An antibody Fv against a FtsK/SpoIIIE family protein

This site on a FtsK/SpoIIIE family protein from the Bacillus cereus group posed a problem of mixed charge. Its loops put acidic and basic side chains side by side, next to strands bearing small and aromatic residues. Covering such a surface means stripping water from charges of both signs and making up for the loss.

The target sequence was: MEKLVIGGTSSGKGQDFSVFLKIQLEERKNLIVIDPLDELENLYPIKEKQGYRILSYGLEKNVLQQVKTDLLDPIKGKVLIHLSFSKDFRNSKENTSHLVLEFLKIVKELQGEEWRKVDSLEIFLLEYQAYASSQLNDLFKI

The starting Fv was: VH: QVQLVQSGAEVKKPGASVKVSCKASGYTSDNDTVNWVRQAPGQGLEWMGEINILSGNTYYDEKFQGRVTMTRDTSISTAYMELSRLRSDDTAVYYCARIRKFGPNRPDYWGQGTTVTVSS VL: DIQMTQSPSFLSASVGDRVTITCRASQSIARFLAWYQQKPEKAPKRLIYKASKLSSGVPSRFSGSGSGTEFTLTISSLQPEDFATYYCQQDYIYPDTFGQGTKLEIK

Computed backbone of the complex, before any changes:
């Protein structure tokens, strides 16, 4: 995932996230934001005014196909895909880590023939320490 | 513009089953869940469970596990809740609610309620 | 299961008063708390979600605050149509749970 960007702080404060969003807005890239605590809804009106189509889901196995469809749709323009954790996974670091890993593997597999339809993609992993694993660190060469 | 219309009041004997329907009209979204909430006379709200419209996945409160089934038929925009082996303390008003869980606009829509009376 | 406890159970107030209702969770629910208003023989209506966000069409005299285990609903200037029963609800983990309710009556 050569264009994958991991963002966040040890505290998870919005100040660091604001810096990443500002940089990405200037670069005008498609965004996936993994937001375990669903804390970013205040930014949605701003992103819509900047021409983003906002697509919000609970991060669960069934949503992966919908995200694939959304990212490959050439008519949608710039998309921000906001993924919050479902209630099933909020209190299990291991389940959450595995679900995020499965999601990111599928996104990485899309970088073959199907990614040619997506200009650029950046992925933000908020509160990463809450679901970090060796497998996720290996995926991002951390 | 979204309206939820529930099936009419029901009178049942102990041991019977009841199936309440909840039909949506107007625009609906696959991001919504349908929640079932009941209220016994003079009592507070009690969450029974939910069904995700996109996935069809369900979760039931443990106290109803084994007696409740929640389904949906997306072709007619209708959700169902069936409660079996009825007891007198199942007498309540049963509400359906479609709730957007995620995103910048999270409306909630409620049905009018369905009174279920369980008496011998 | 997460227990939700409201205080007070009953509240008597006059039009124009500032009213505060509290809700305590038995464990942290972050900000995954909603406030509902229910009038007699009517379905509930959500006023607040995510502890502090007003639902569409809800008057600005309603406000919510809190995170973790302690939450408040405030009505800054009580109106005649605000006499109702108020419920908090957590949706952080299954099963969702409601508080026992706070009945707000006219003095």
């Amino acid at each position: 995932m050569e264009k994958l960007v991991i963002g966040g702080t040890s505290s998870g404060k919005g100040q660091d996230f604001s810096v990443f969003l500002k940089i990405q807005l200037e670069e005008r890239k498609n965004l996936i934001v993994i937001d375990p605590l669903d804390e970013l809804e205040n930014l949605y009106p701003i992103k819509e005014k900047q021409g983003y189509r906002i697509l919000s889901y609970g991060l669960e196995k069934n949503v992966l196909q919908q995200v694939k469809t959304d990212l490959l749709d050439p008519i949608k323009g710039k998309v921000l895909i906001h993924l919050s954790f479902s209630k099933d996974f909020r209190n299990s670091k291991e389940n959450t880590s595995h679900l995020v890993l499965e999601f990111l593997k599928i996104v990485k597999e899309l970088q073959g023939e199907e990614w040619r339809k997506v200009d650029s993609l950046e992925i933000f992993l908020l509160e990463y320490q809450a679901y970090a694993s060796s497998q996720l660190n290996d995926l991002f060469k951390i | 513009q979204v309206q939820l219309v529930q099936s009419g009041a029901e009178v049942k004997k102990p041991g019977a089953s009841v199936k309440v329907s909840c039909k949506a009209s107007g625009y609906t979204s696959d991001n919504d869940t349908v929640n079932w909430v009941r209220q016994a006379p003079g009592q507070g709200l009690e969450w029974m469970g939910e069904i995700n419209i996109l996935s069809g996945n369900t979760y039931y409160d443990e106290k109803f596990q084994g007696r409740v089934t929640m389904t949906r038929d997306t072709s007619i925009s209708t959700a169902y809740m069936e409660l079996s082996r009825l007891r007198s303390d199942d007498t309540a008003v049963y509400y359906c609610a479609r709730i957007r869980k995620f995103g910048p606009n999270r409306p909630d829509y409620w049905g009018q309620g369905t009174t279920v009376t369980v008496s011998s | 299961d997460i227990q939700m406890t409201q205080s007070p159970s009953f509240l008597s107030a006059s039009v124009g008063d500032r009213v505060t209702i509290t809700c305590r969770a038995s464990q942290s629910i972050a900000r995954f708390l909603a406030w509902y208003q229910q009038k007699p023989e009517k379905a509930p209506k959500r006023l607040i979600y995510k502890a502090s966000k007003l639902s569409s069409g809800v008057p600005s005299r309603f406000s919510g605050s809190g995170s973790g285990t302690e939450f408040t609903l405030t009505i800054s200037s009580l109106q005649p149509e605000d006499f109702a029963t108020y419920y908090c609800q957590q949706d952080y983990i299954y099963p969702d749970t409601f508080g026992q309710g706070t009945k707000l009556e006219i003095k």

Residues are numbered sequentially along each chain, not by an antibody scheme. All structures and effects on binding came from computed models of the complex, and none was measured.

In the starting model, VH Glu50 and VL Asp96 formed salt bridges with target Lys87, while VH Arg106 and VL Lys50 paired with target Asp38. VH Phe102 lay against the strands, and VL Phe32 and Tyr92 against target Arg90.

The first variant, VL Tyr92 to Asp in CDR-L3, was predicted to bind more weakly than the start. The tyrosine had rested against target Arg90 and hydrogen-bonded to it through the binder backbone. Aspartate might in principle pair with arginine, but no reliable pose emerged, suggesting that charge was a poor substitute for the ring.

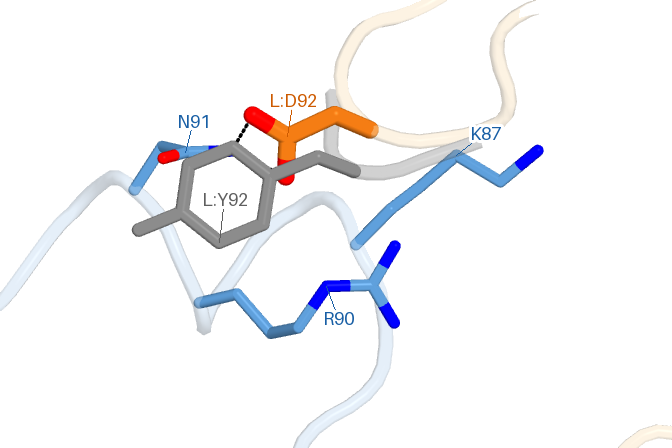
VL Tyr92 to Asp, with the old side chain in gray, the new one in orange and target Lys87, Arg90 and Asn91 in blue. Throughout, dashed lines are the polar contacts of just the one model drawn; the text counts only contacts that most of the models share.

VL Asp96 to Tyr, in the same loop, was strongly disfavored by the calculation. It replaced a salt-bridge partner of target Lys87 with a bulky neutral ring, and the Fv could no longer be placed with confidence. Lost charge, crowding or both could have been responsible.

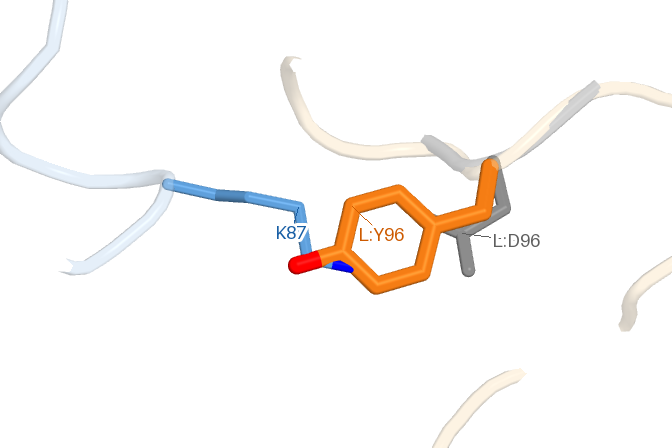
VL Asp96 to Tyr, overlaid on the earlier pose beside target Lys87.

With VL Tyr92 to His, predicted affinity was lower. The binding mode was uncertain, but the smaller, more polar ring presumably could not reproduce the way tyrosine covered target Arg90.

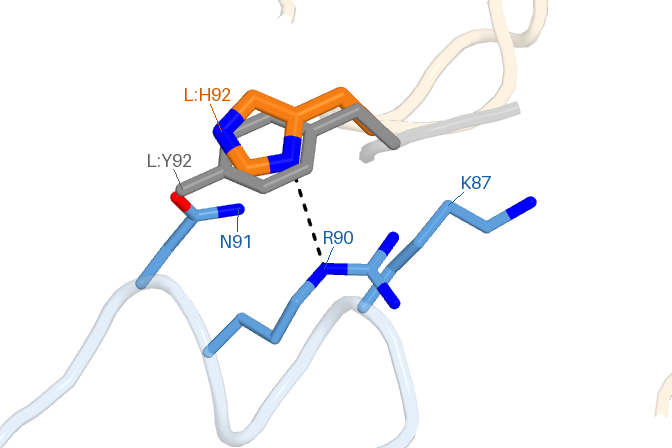
VL Tyr92 to His near target Lys87, Arg90 and Asn91.

Combining VL Phe32 to Tyr in CDR-L1 with VL Asp91 to Glu in CDR-L3 was predicted to impair binding severely. Phe32 had touched target Leu37, Asp38 and Arg90, while Asp91 lay against target Lys87 and made a backbone hydrogen bond to Arg90. Both mutations were conservative, yet the pair gave no dependable pose, and their effects could not be separated.

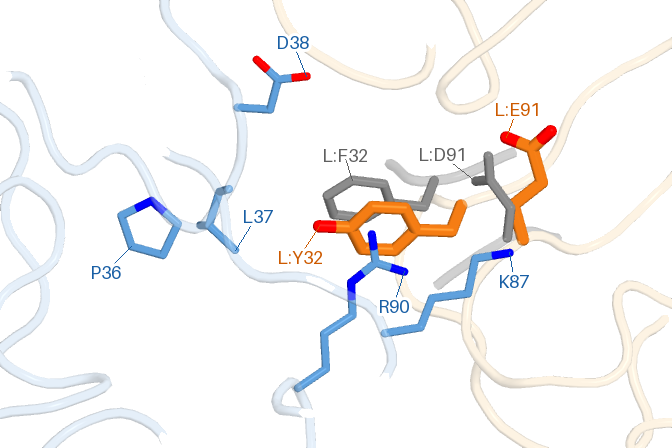
VL Phe32 to Tyr and VL Asp91 to Glu, with target Pro36, Leu37, Asp38, Lys87 and Arg90.

VH Asn52 to Arg in CDR-H2 was predicted to bind more tightly and replaced the start as the running best. The asparagine had only grazed target Glu60, and the arginine merely brushed target Tyr57, Gly58 and Ser84, so local contacts did not explain the gain. The pose shifted, however, bringing VH Asn31 onto target Ser56 and the Ile54 backbone, and VH Leu54 onto target Leu55. VH Glu50 lost its salt bridge and VH Phe102 left target Tyr57, but VH Lys101 also moved clear of the like-charged target Lys87. The benefit may have come from this overall rearrangement.

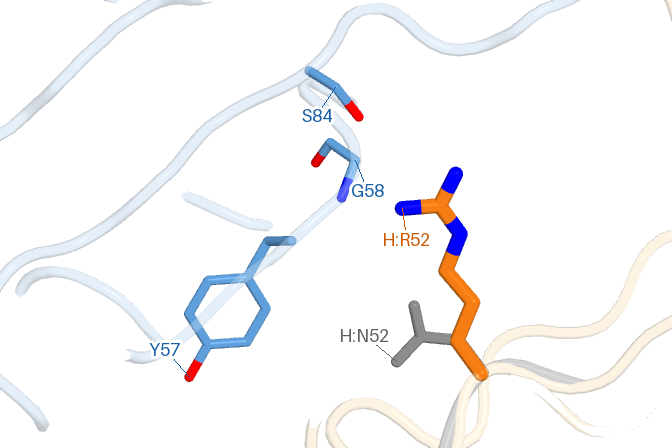
VH Asn52 to Arg near target Tyr57, Gly58 and Ser84, with the old binder overlaid on the new pose.

On that background, VH Asn31 to Arg in CDR-H1 together with VL Tyr94 to Phe in CDR-L3 was computed to be favorable, and both were carried forward. Position 31 traded hydrogen bonds to the backbone of target Ile54 and Ser56 for contact with target Gln66 and a salt bridge to Asp70. Phe94 touched target Asp88 as well as Lys87, which the tyrosine had contacted. As the pose shifted again, VH Glu50 regained Lys87 and VH Arg52 paired with target Glu60 and Asp88, while VH Leu54 left target Leu55 and Tyr57, and VH Asn57 lost a hydrogen bond to Glu60. Better charge pairing was a plausible cause, though neither mutation could be credited alone.

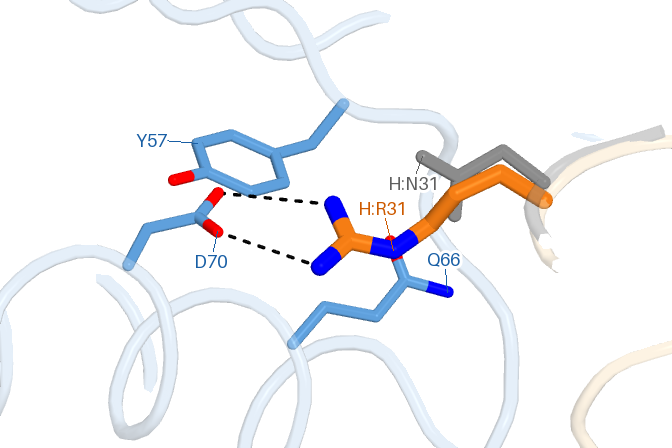
VH Asn31 to Arg near target Tyr57, Gln66 and Asp70, with the old binder overlaid on the new pose.

Predicted affinity was much lower for VL Lys50 to Ile in CDR-L2. Lysine had engaged target Asp38 through both a salt bridge and a hydrogen bond to its backbone. Isoleucine simply lay against target Asp38 and Glu41, probably shielding these acids from water without compensation. A new salt bridge from VL Asp91 to target Lys87 did not make up the difference.

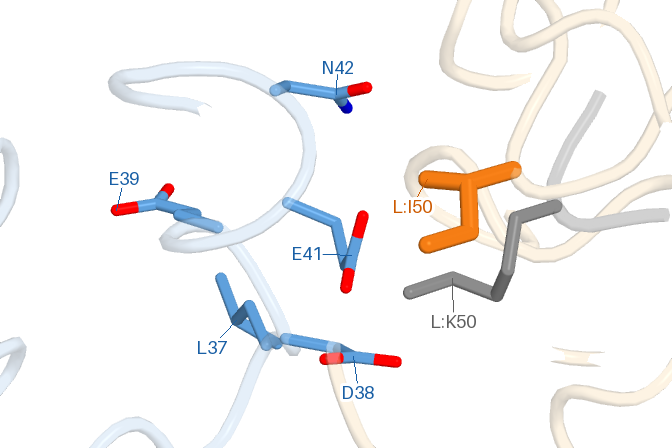
VL Lys50 to Ile, with target Leu37, Asp38, Glu39, Glu41 and Asn42.

The variant with VH Arg31 to Tyr and VL Phe32 to Glu was computed to be highly unfavorable. It removed the partner of target Asp70 and the ring that covered target Leu37 and Arg90, and it had no well-defined pose. Either loss could have mattered, as could an added acid near target Asp38.

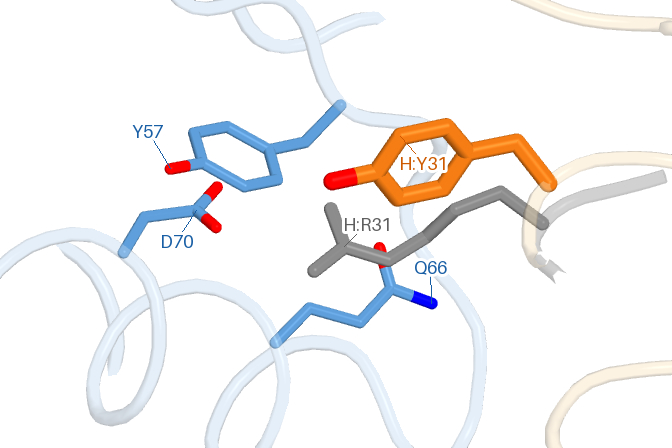
VH Arg31 to Tyr, overlaid on the earlier pose beside target Tyr57, Gln66 and Asp70.

VL Phe32 to Tyr, on its own, was predicted to bind far more weakly than the running best. The ring stayed against target Arg90, but packing with target Leu37 gave way to a hydrogen bond to its backbone. That bond apparently did not repay the cost of accommodating and desolvating a hydroxyl.

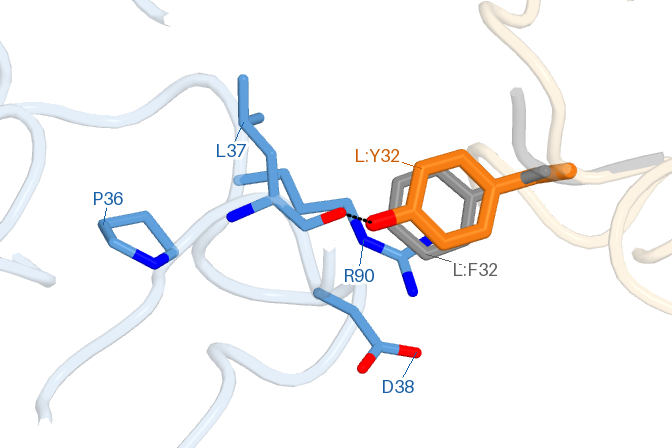
VL Phe32 to Tyr among target Pro36, Leu37, Asp38 and Arg90.

Changing VH Phe102 to Gly in CDR-H3 sharply lowered predicted affinity. The phenyl ring had spanned target Tyr57, Gly58, Ser84 and Ser86, where small side chains presumably let it sit close. Glycine removed that surface and probably loosened the loop, and the complex could not be modelled reliably.

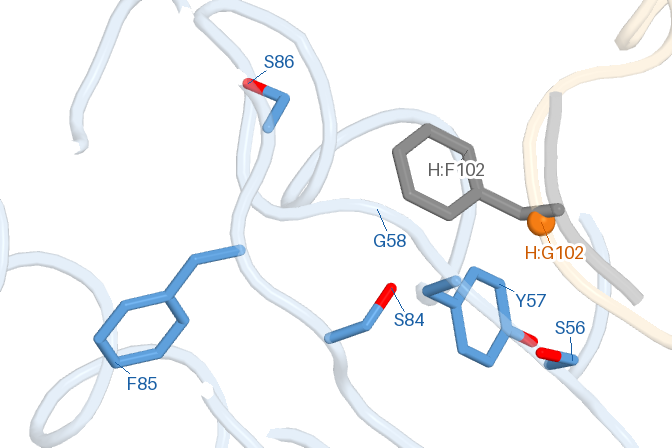
VH Phe102 to Gly, with target Ser56, Tyr57, Gly58, Ser84, Phe85 and Ser86.

VH Tyr59 to Arg in CDR-H2, paired with VL Tyr92 to Gln, was heavily disfavored by the calculation. Tyr59 had both touched and hydrogen-bonded to target Asp88, and Tyr92 had covered target Arg90. With both rings gone and the pose uncertain, the loss could not be assigned to either.

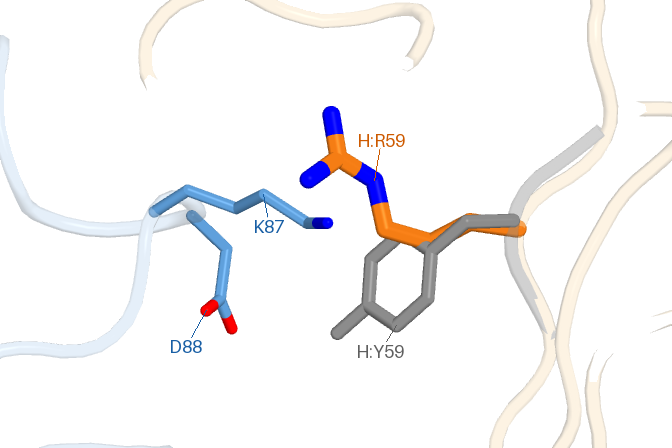
VH Tyr59 to Arg, overlaid on the earlier pose beside target Lys87 and Asp88.

VH Glu50 to Trp in CDR-H2 plus VL Tyr92 to Asp was predicted to impair binding greatly. No trustworthy pose was found. Asp92 had already been unfavorable in the starting background, and exchanging an acidic partner of target Lys87 for a large indole may have compounded the loss of packing at target Arg90.

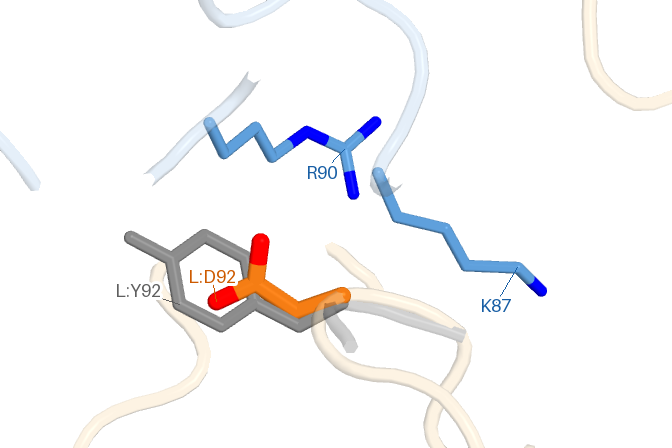
VL Tyr92 to Asp, overlaid on the earlier pose beside target Lys87 and Arg90.

For VL Asp96 to Gln, predicted affinity was far lower. Glutamine can hydrogen-bond but cannot form the salt bridge to target Lys87, and the pose was again unresolved. Since tyrosine had also fared badly here, the missing charge was the likeliest common cause.

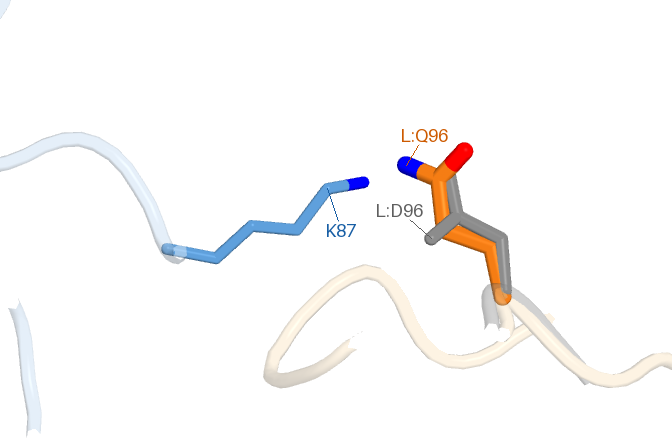
VL Asp96 to Gln, overlaid on the earlier pose beside target Lys87.

VH Asp108 to Ala, at the base of CDR-H3, was predicted to improve binding and joined the running best. Neither residue made a persistent contact with the target, so the contacts offered no explanation. An effect on loop conformation, or less negative charge facing a largely acidic site, was possible.

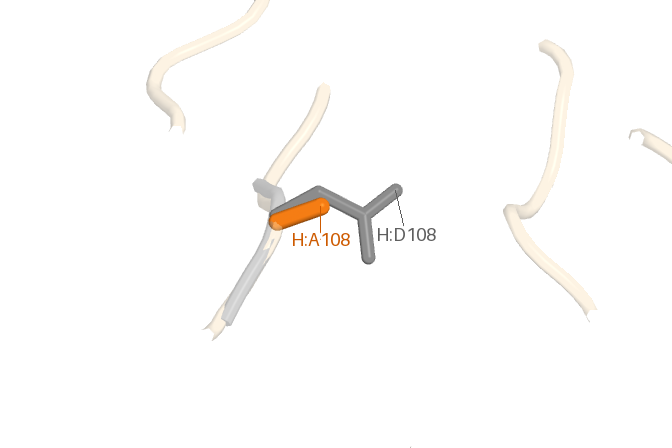
VH Asp108 to Ala, with no target residue near enough to be drawn.

VH Gly103 to Met, also in CDR-H3, was computed to be very unfavorable. The glycine backbone had hydrogen-bonded to target Ser56, and the variant gave no convincing pose. A side chain may have blocked that close approach or disturbed a turn that needed glycine.

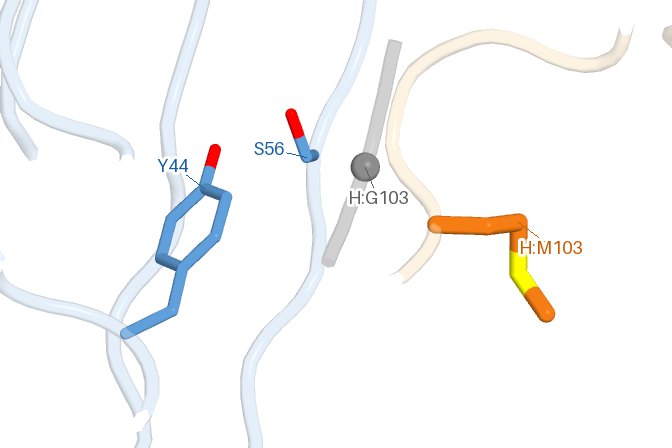
VH Gly103 to Met, overlaid on the earlier pose beside target Tyr44 and Ser56.

The best design overall carried VH Asn31 to Arg, Asn52 to Arg and Asp108 to Ala, with VL Tyr94 to Phe. It was predicted to bind far more tightly than the start, through a confidently modelled interface.

Its sequence was: VH: QVQLVQSGAEVKKPGASVKVSCKASGYTSDRDTVNWVRQAPGQGLEWMGEIRILSGNTYYDEKFQGRVTMTRDTSISTAYMELSRLRSDDTAVYYCARIRKFGPNRPAYWGQGTTVTVSS VL: DIQMTQSPSFLSASVGDRVTITCRASQSIARFLAWYQQKPEKAPKRLIYKASKLSSGVPSRFSGSGSGTEFTLTISSLQPEDFATYYCQQDYIFPDTFGQGTKLEIK

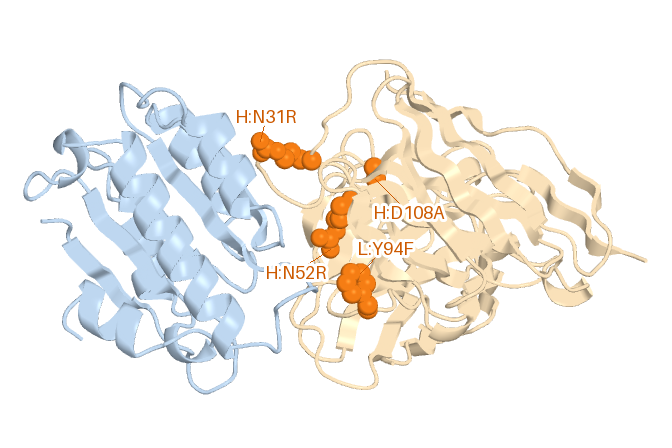
The final complex, with the target in pale blue, the binder in pale orange and the side chains that differ from the start as orange spheres.

Taken together, the predictions favored a binder that matched this target's charges locally. Target Lys87 called for acids, at VL 96 and probably VH 50. The target's acids were met by bases: VL Lys50 and VH Arg106 at Asp38, VH Arg31 at Asp70, and VH Arg52 at Glu60 and Asp88. The favored packing came from VH Phe102 over the strands and from VL Phe32 and Tyr92 around target Arg90, with glycine at VH 103 and, away from the contact surface, alanine over aspartate at VH 108. The changes to avoid, by these calculations, were neutralizing VL Lys50 or Asp96, replacing those aromatic rings with smaller or more polar groups, and adding bulk at VH 103 or even a hydroxyl at VL 32.